# A nanobody against a helix-turn-helix protein from Chitinophagaceae

A tyrosine, the only one in the target's sequence, sits in a helix at the site considered here. The target is a helix-turn-helix protein from Chitinophagaceae, possibly just one domain of it, and the binder is a nanobody. All structures and outcomes below are computed predictions, not measurements.

Target sequence: MARKAKQKVVIQTISDKEIDAIHLAIGKMLKERREALNATIDDFAYQVNISRSGLIRIEKGQDLTLRSLLKVVRGLGTTPEELFSAIPHKSSK

Starting nanobody: QVQLVESGGGLVQAGGSLRLSCAASGSTFEINIAGWYRQAPGKQRELVAAIFIKGIINYADSVKGRFTLSRDNAKNTVYLQMNSLKPEDTAVYYCNVAAGRRYWGQGTQVTVSS

Predicted structure:
């Protein structure tokens, strides 16, 4: 009975620095898309049911919960799929 | 999945008025944003006016005071009343609806002659 070689699973990790860069990219995109709708922070936060300060932190690339992301993304008239597809992915070669 | 029917474009003299309408059908999604964009030859498509789900209306600075966006939720229809038209308003006007995804109309030509 021939044994198949074990297939090793490669576990890839993500650094805190890369996570921070993704938060900044998301925040910048969300801000740009809000401004393209000519919507102020106050009006947009009201429209999507998040606090003004919460929206400011998100746009600065600070903490972002999935709950807040879903509210903002729906309010921008897009989907999480489209948003994440727009995030640059860089190889550090 | 969402179909948009635009009407009301055409040729008009400067200072005149037009009313655009856009009826959305086939949607099973709540409409979050509805409004109008325009694109002049050689220019990027730009926001004209949009109404959000809670009723806030945003206008481009170039049309404030001349254009009025309104909504009939029972008919899933938005209207753009365009007064005091200028040659600079000449463009293809596109209805846009955000309901899970963004949907665009085919566009209607507005031409303002001097």
């Amino acid at each position: 009975m021939a044994r198949k070689a074990k297939q090793k699973v490669v576990i890839q990790t993500i650094s805190d620095k890369e996570i921070d860069a993704i938060h900044l990219a998301i925040g910048k995109m969300l801000k740009e898309r809000r401004e393209a709708l000519n919507a102020t922070i106050d009006d947009f936060a009201y429209q999507v049911n998040i606090s003004r300060s919460g929206l400011i932190r998100i746009e600065k690339g600070q903490d972002l919960t999935l709950r807040s992301l879903l509210k903002v993304v729906r309010g921008l008239g897009t989907t999480p799929e489209e948003l994440f597809s727009a995030i640059p992915h860089k190889s550090s070669k | 999945q969402v179909q948009l029917v635009e009407s009301g474009g055409g040729l008009v003299q400067a200072g005149g008025s037009l009313r655009l309408s856009c009826a959305a059908s086939g949607s099973t999604f709540e409409i979050n944003i509805a409004g109008w964009y325009r694109q002049a030859p050689g220019k990027q498509r730009e926001l004209v006016a949009a109404i959000f789900i809670k009723g806030i209306i945003n206008y481009a600075d170039s049309v404030k005071g001349r254009f009025t966006l309104s909504r009939d939720n029972a008919k899933n229809t938005v209207y753009l009343q365009m007064n005091s038209l200028k040659p600079e308003d000449t463009a293809v006007y596109y209805c846009n609806v955000a309901a899970g995804r963004r949907y665009w109309g085919q566009g209607t030509q507005v031409t303002v002659s001097s």

Numbering runs sequentially along each chain, without an antibody numbering scheme. The target's tyrosine, Y46, shares a helix with D43, F44 and Q47. The site also takes in the helical L37, the loop residues N38, A39 and N49, and a stretch from R74 to T79 that passes from helix into loop.

Each candidate is made from the best design so far and compared with it. Mutations are always in the nanobody.

## 1. G100→P

G100, in CDR3, only grazes the target's T78 and T79. Proline here is predicted to boost binding, and the candidate becomes the best design so far. P100 packs against the target's R74. Its ring may help by adding contact surface or by restraining the loop.

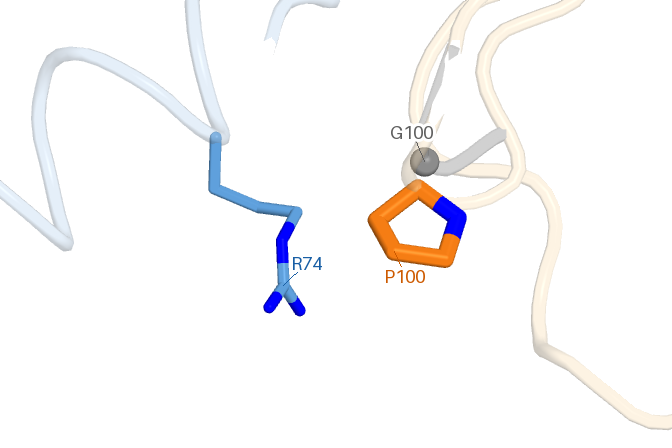
G100→P beside the target's R74, with the old side chain gray, the new one orange and target residues blue, as in all the close-ups. Here and below, any dashes link polar atoms that lie close in one sampled model; the text goes by what most predictions agree on, which may be fewer bonds.

## 2. I33→S + A98→G

I33 in CDR1 rests against the target's L37 and L76, and A98 in CDR3 against its G77. Predicted affinity is far lower, so the pair is dropped. The model finds no reliable placement for the nanobody. Both mutations remove nonpolar surface, which probably leaves the target's leucines and adjoining loop poorly covered, but their effects cannot be separated.

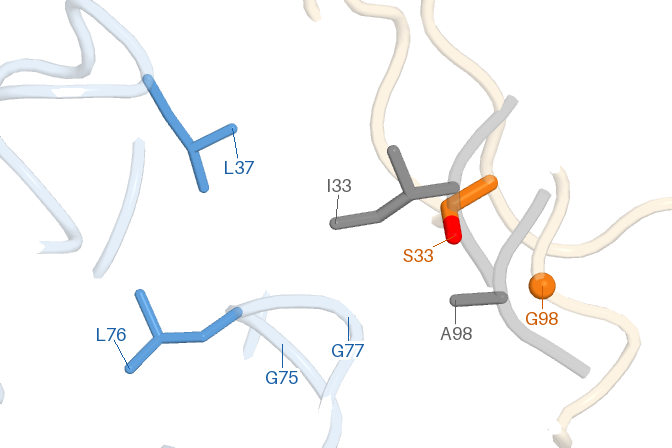
I33→S + A98→G laid onto the earlier pose, with the target's L37, G75, L76 and G77.

## 3. I56→T + R102→L

I56 in CDR2 lies against the target's D43, Y46 and Q47, while R102 in CDR3 hydrogen-bonds to the backbone of its L76. By the model, this candidate is much less likely to bind, and it is set aside. No dependable pose emerges. Threonine offers the helix less nonpolar surface, and a leucine side chain cannot donate a hydrogen bond; either could matter.

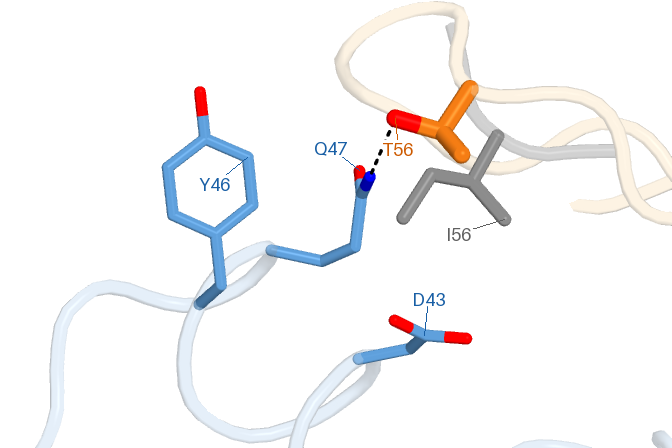
I56→T with the target's D43, Y46 and Q47.

## 4. N32→D + Y59→K

N32 in CDR1 touches the target's R74, and Y59 in CDR2 uses its backbone to hydrogen-bond to the target's N38. The modelled interface deteriorates sharply, and neither mutation is kept. The binding mode becomes uncertain. The earlier contacts do not explain this, since aspartate might be expected to suit an arginine and lysine retains the backbone groups.

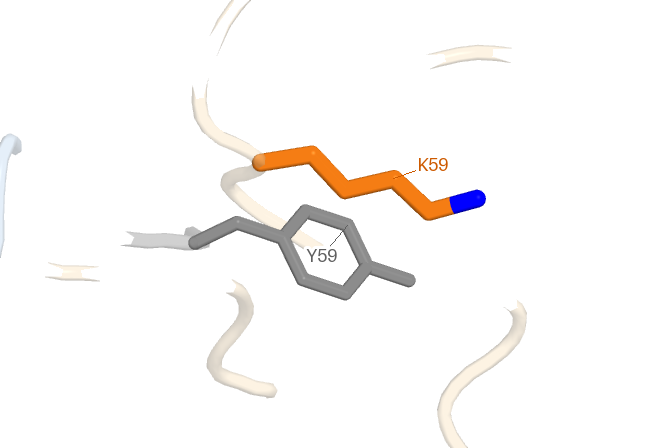
Y59→K, with no target residue close enough to be drawn.

## 5. K54→L

K54 in CDR2 packs along the target's Y46 and Q47. Its side chain hydrogen-bonds to the Y46 backbone and to N49, and its own backbone to Q47. Leucine is predicted to diminish binding greatly, so lysine stays. The model cannot settle on a complex. Leucine is shorter and has no amine, suggesting that lysine's reach and polar tip are important here.

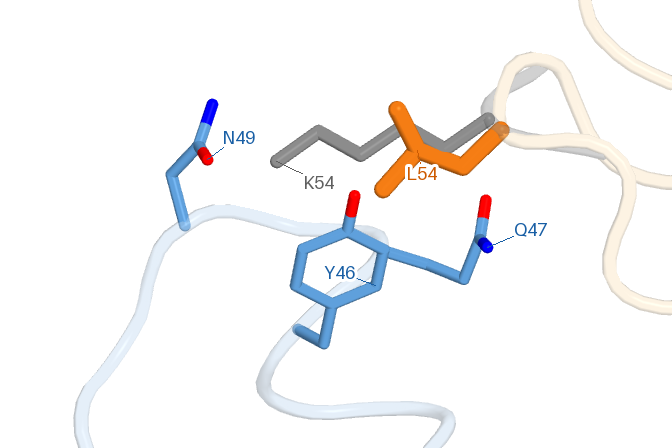
K54→L laid onto the earlier pose, with the target's Y46, Q47 and N49.

## 6. F52→S + I56→K

F52 in CDR2 nestles among the target's L37, F44 and Q47, and I56 lies along the helix bearing D43 and Y46. Predicted affinity falls steeply, and the candidate is discarded. It has no credible docking position. Serine probably leaves a nonpolar hollow unfilled, while lysine puts a flexible, charged chain where a compact one packed. Either may be responsible.

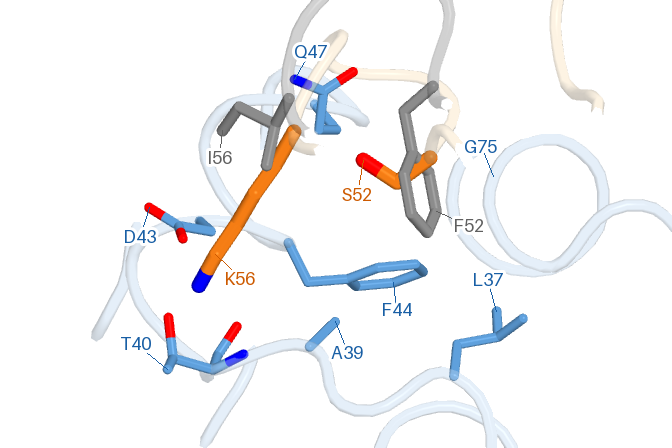
F52→S + I56→K laid onto the earlier pose, with target residues including L37, D43, F44 and Q47.

## 7. N32→E + K54→Q

N32 contacts the target's R74, and K54 bonds to its Y46, Q47 and N49. The model rates this pair far less likely to bind, and it goes no further. No pose can be trusted. Glutamine can donate hydrogen bonds but lacks lysine's length and charge, which could be enough to explain the loss. The glutamate's part is unknown.

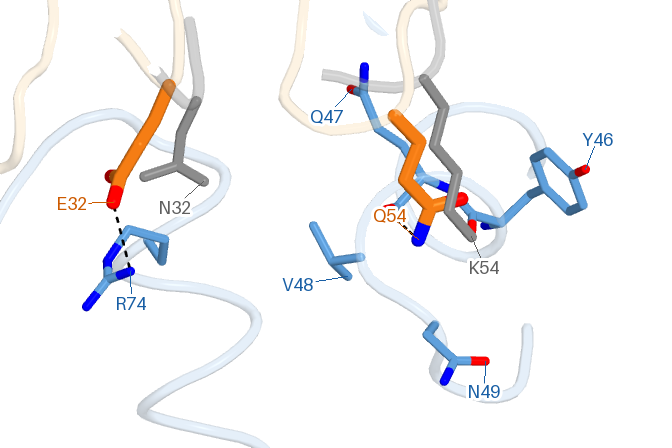
N32→E + K54→Q with the target's R74 and Y46 through N49.

## 8. I53→S + R101→G

I53 in CDR2 brushes the target's Q47, and R101 in CDR3 is just within reach of its T79. Predicted affinity is lower, though the drop is milder than the preceding ones, and both residues stay as they were. The placement is again uncertain. Such marginal contacts explain little; a change in loop shape or flexibility is possible.

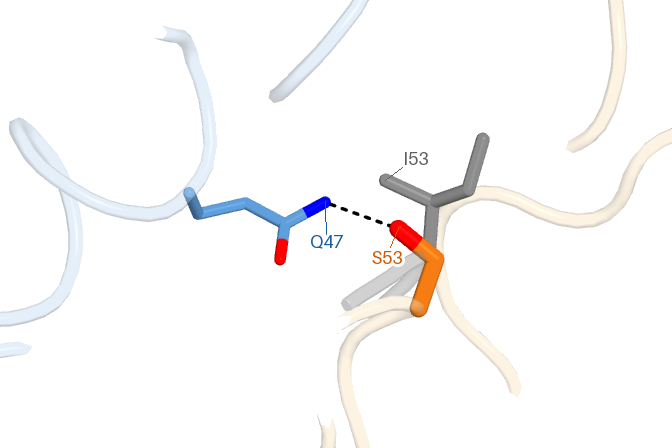
I53→S next to the target's Q47.

## 9. K54→F

An aromatic ring replaces the lysine that lies against the target's Y46 and Q47 and bonds to N49. The modelled interface deteriorates severely, so K54 is retained. No convincing complex forms in the model. Although phenylalanine could in principle stack on tyrosine, it shares leucine's lack of a side-chain donor. This position seems to need more than hydrophobic packing.

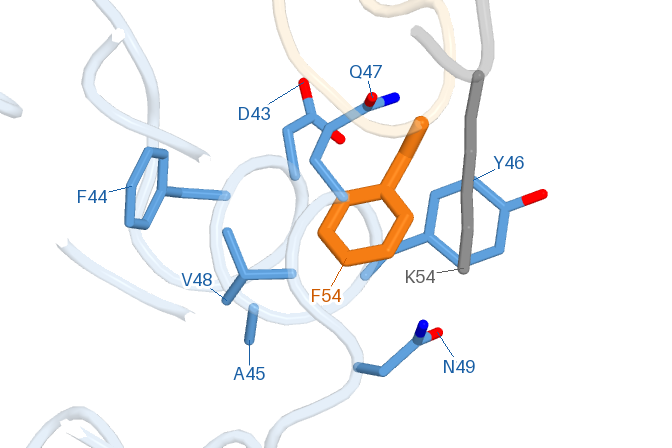
K54→F laid onto the earlier pose, with the target's D43 through N49.

## 10. N32→Q + P100→L

Both N32 and P100 lean on the target's R74. Together the mutations are predicted to boost binding, and both carry forward.

Q32 still packs against R74 and now also reaches the target's G77, while L100 meets its T79. Meanwhile, the nanobody's N58 loses its hydrogen bond to the target's N38 backbone, and R102 loses its bond to the L76 backbone. Wider coverage of the target's loop may outweigh these losses, though neither mutation can be credited alone.

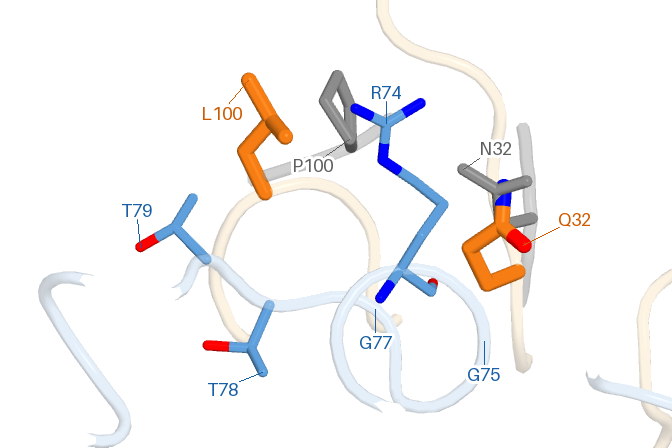
N32→Q + P100→L with the target's R74, G75, G77, T78 and T79.

## 11. F52→M + K54→R

F52 now touches the target's L37, A39, F44 and Q47, and K54 keeps its bonds around Y46. Predicted affinity is much lower, and the pair is rejected. The model gives no reliable arrangement of the chains. Each mutation preserves broad chemical character, but methionine lacks a flat ring and arginine has a bulkier tip. Shape probably matters at one or both positions.

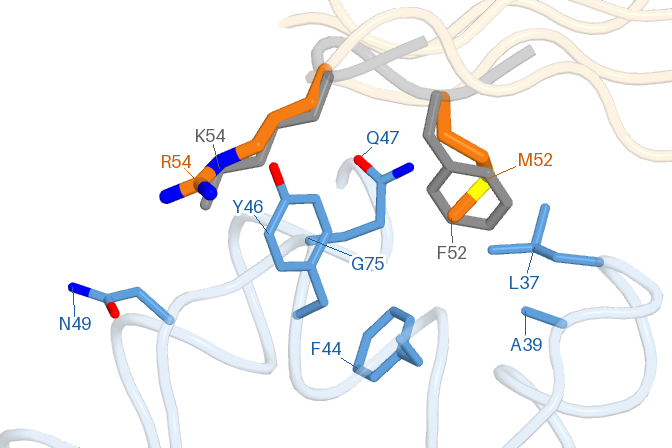
F52→M + K54→R with target residues including L37, F44, Y46, Q47 and N49.

## 12. N58→T

N58 in CDR2 hydrogen-bonds to the backbone of the target's L37 and lies against N38 and A39. With threonine, the modelled interface improves, giving a new best design so far. T58 makes the same contacts, so these do not explain the gain. Its branched side chain may suit the nanobody's strand and hold the donor group more steadily.

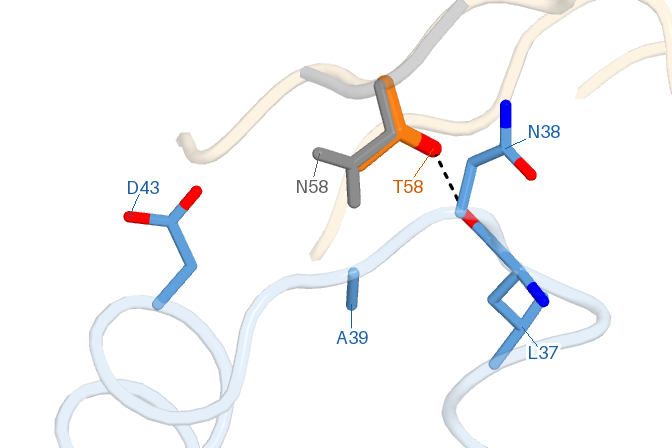
N58→T with the target's L37, N38, A39 and D43.

## 13. F52→V + R101→N

F52 sits against the target's L37, A39, F44 and Q47, whereas R101 scarcely meets its G77. The combination is predicted to diminish binding heavily and is not adopted. Its pose is unresolved. Valine is nonpolar but probably too short to span the ring's contacts, although a contribution from R101→N cannot be excluded.

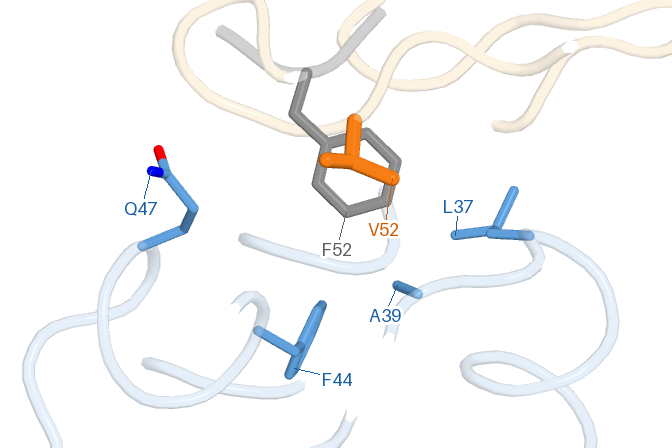
F52→V with the target's L37, A39, F44 and Q47.

## 14. F52→S

Serine alone replaces the ring lodged among the target's L37, A39, F44 and Q47. This candidate is far less likely to bind, by the model, and F52 stays. No well-defined complex is found. With no second mutation, the loss belongs to this position, and it supports the inference that the patch needs a large nonpolar side chain.

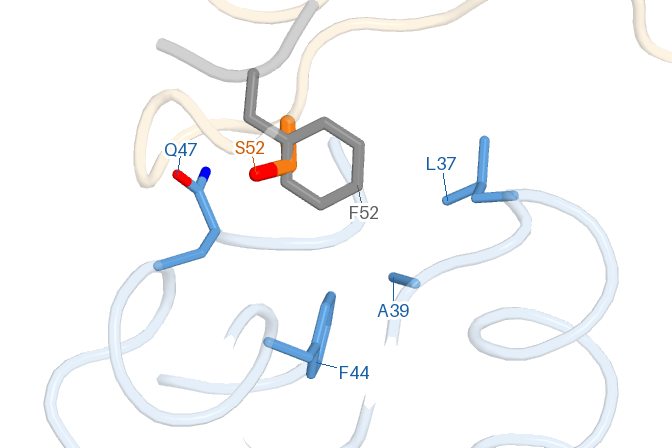
F52→S laid onto the earlier pose, with the target's L37, A39, F44 and Q47.

## 15. F52→K + I53→V

F52 covers the patch around the target's L37 and F44, and I53 makes glancing contact with its Q47. The modelled interface deteriorates drastically, leaving the best design so far unchanged. The nanobody has no assured position. Burying a lysine's charge among nonpolar residues is the likelier cause, though the smaller change to valine is not tested separately.

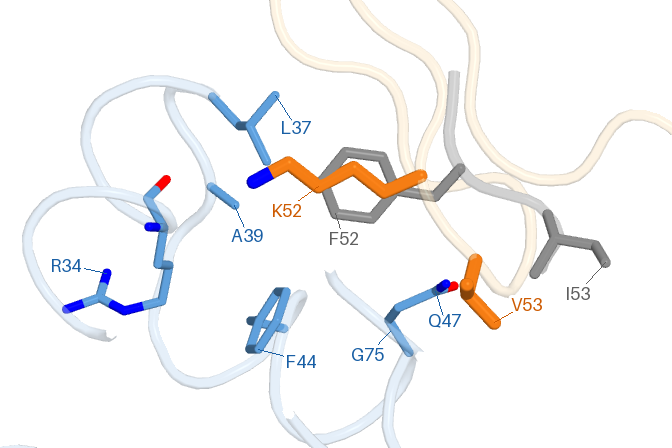
F52→K + I53→V laid onto the earlier pose, with target residues including R34, L37, F44 and Q47.

## 16. F52→S + A98→S

F52 packs around the target's L37 and F44, and A98 against its G77. Predicted affinity drops a long way, and neither serine is kept. The model again fails to place the nanobody reliably. Because F52→S causes a large predicted loss by itself, this says little about position 98.

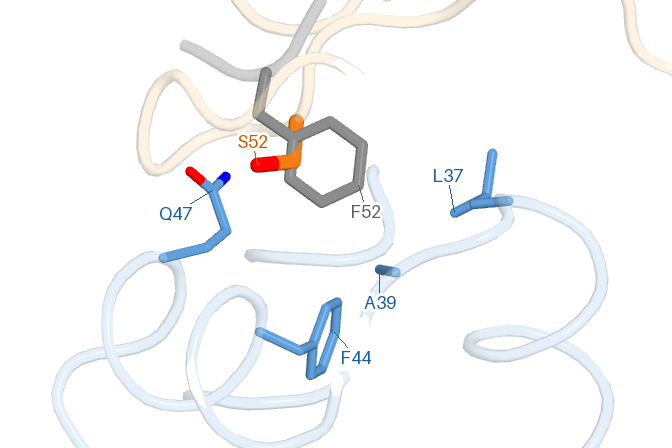
F52→S laid onto the earlier pose, with the target's L37, A39, F44 and Q47.

## 17. R102→D

In the best design so far, R102 has no persistent contact with the target. Reversing its charge is predicted to diminish binding sharply, so arginine remains. No trustworthy pose results, and direct contacts cannot account for that. Arginine may support the shape of CDR3 or act through longer-range electrostatics.

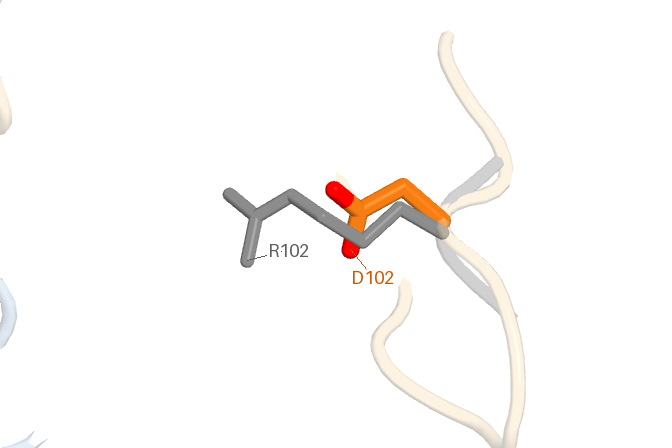
R102→D laid onto the earlier pose, with no target residue near enough to be drawn.

## 18. F29→D + L100→G

F29 in CDR1 has no lasting target contact, and L100 packs against the target's T79. Predicted affinity is higher, and both mutations are kept.

D29 likewise makes no steady contact, while G100 forms a backbone-to-backbone hydrogen bond with the target's G77. Glycine may let CDR3 approach more closely, but D29 could contribute indirectly. Since proline earlier improved on glycine, the preferred residue here probably depends on its surroundings.

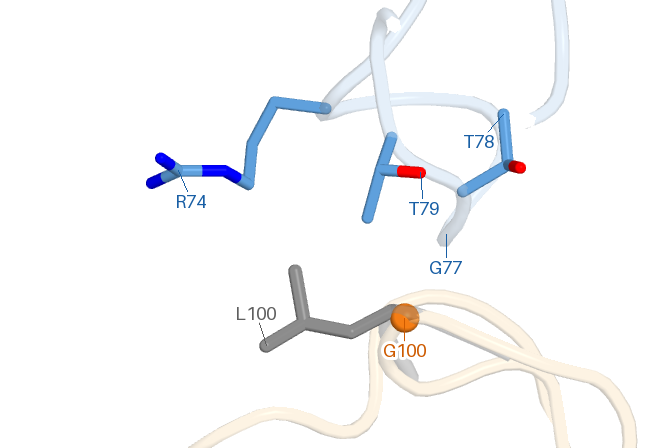
L100→G with the target's R74, G77, T78 and T79.

## The resulting design

Candidate 18 is the best overall, with a confidently modelled interface and predicted affinity far above that of the start. It carries F29→D + N32→Q + N58→T, and position 100 has returned to glycine.

Final nanobody: QVQLVESGGGLVQAGGSLRLSCAASGSTDEIQIAGWYRQAPGKQRELVAAIFIKGIITYADSVKGRFTLSRDNAKNTVYLQMNSLKPEDTAVYYCNVAAGRRYWGQGTQVTVSS

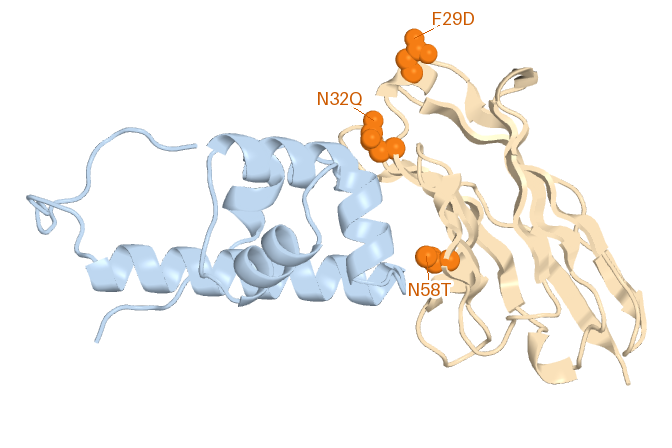
The whole final complex, with the target pale blue, the nanobody pale orange and side chains that differ from the start as orange spheres.

## What the predictions favor for this target

The clearest preferences lie in CDR2. The predictions favor phenylalanine at nanobody position 52, against the target's L37, A39, F44 and Q47. They also favor lysine at 54, lying along Y46 and Q47 and donating a hydrogen bond to the Y46 backbone. At 58, threonine is preferred to asparagine for bonding to the target's L37 backbone, while the backbone of neighboring Y59 bonds to N38.

The nanobody's I33 covers the target's L37 and L76, and I56 covers D43 and Y46. Nonpolar side chains look appropriate at both, although they are changed only in paired mutations.

Around the target's G77, the favored design makes a close approach: Q32 reaches both R74 and G77, the small A98 packs against G77, and A99 and G100 bond to it backbone to backbone.

The predictions argue against serine at 52, leucine or phenylalanine at 54, and aspartate at 102, even though R102 makes no steady contact. The other replacements tried at 52 and 54, and acidic residues at 32, also fare poorly, but only in pairs, so those warnings are less certain.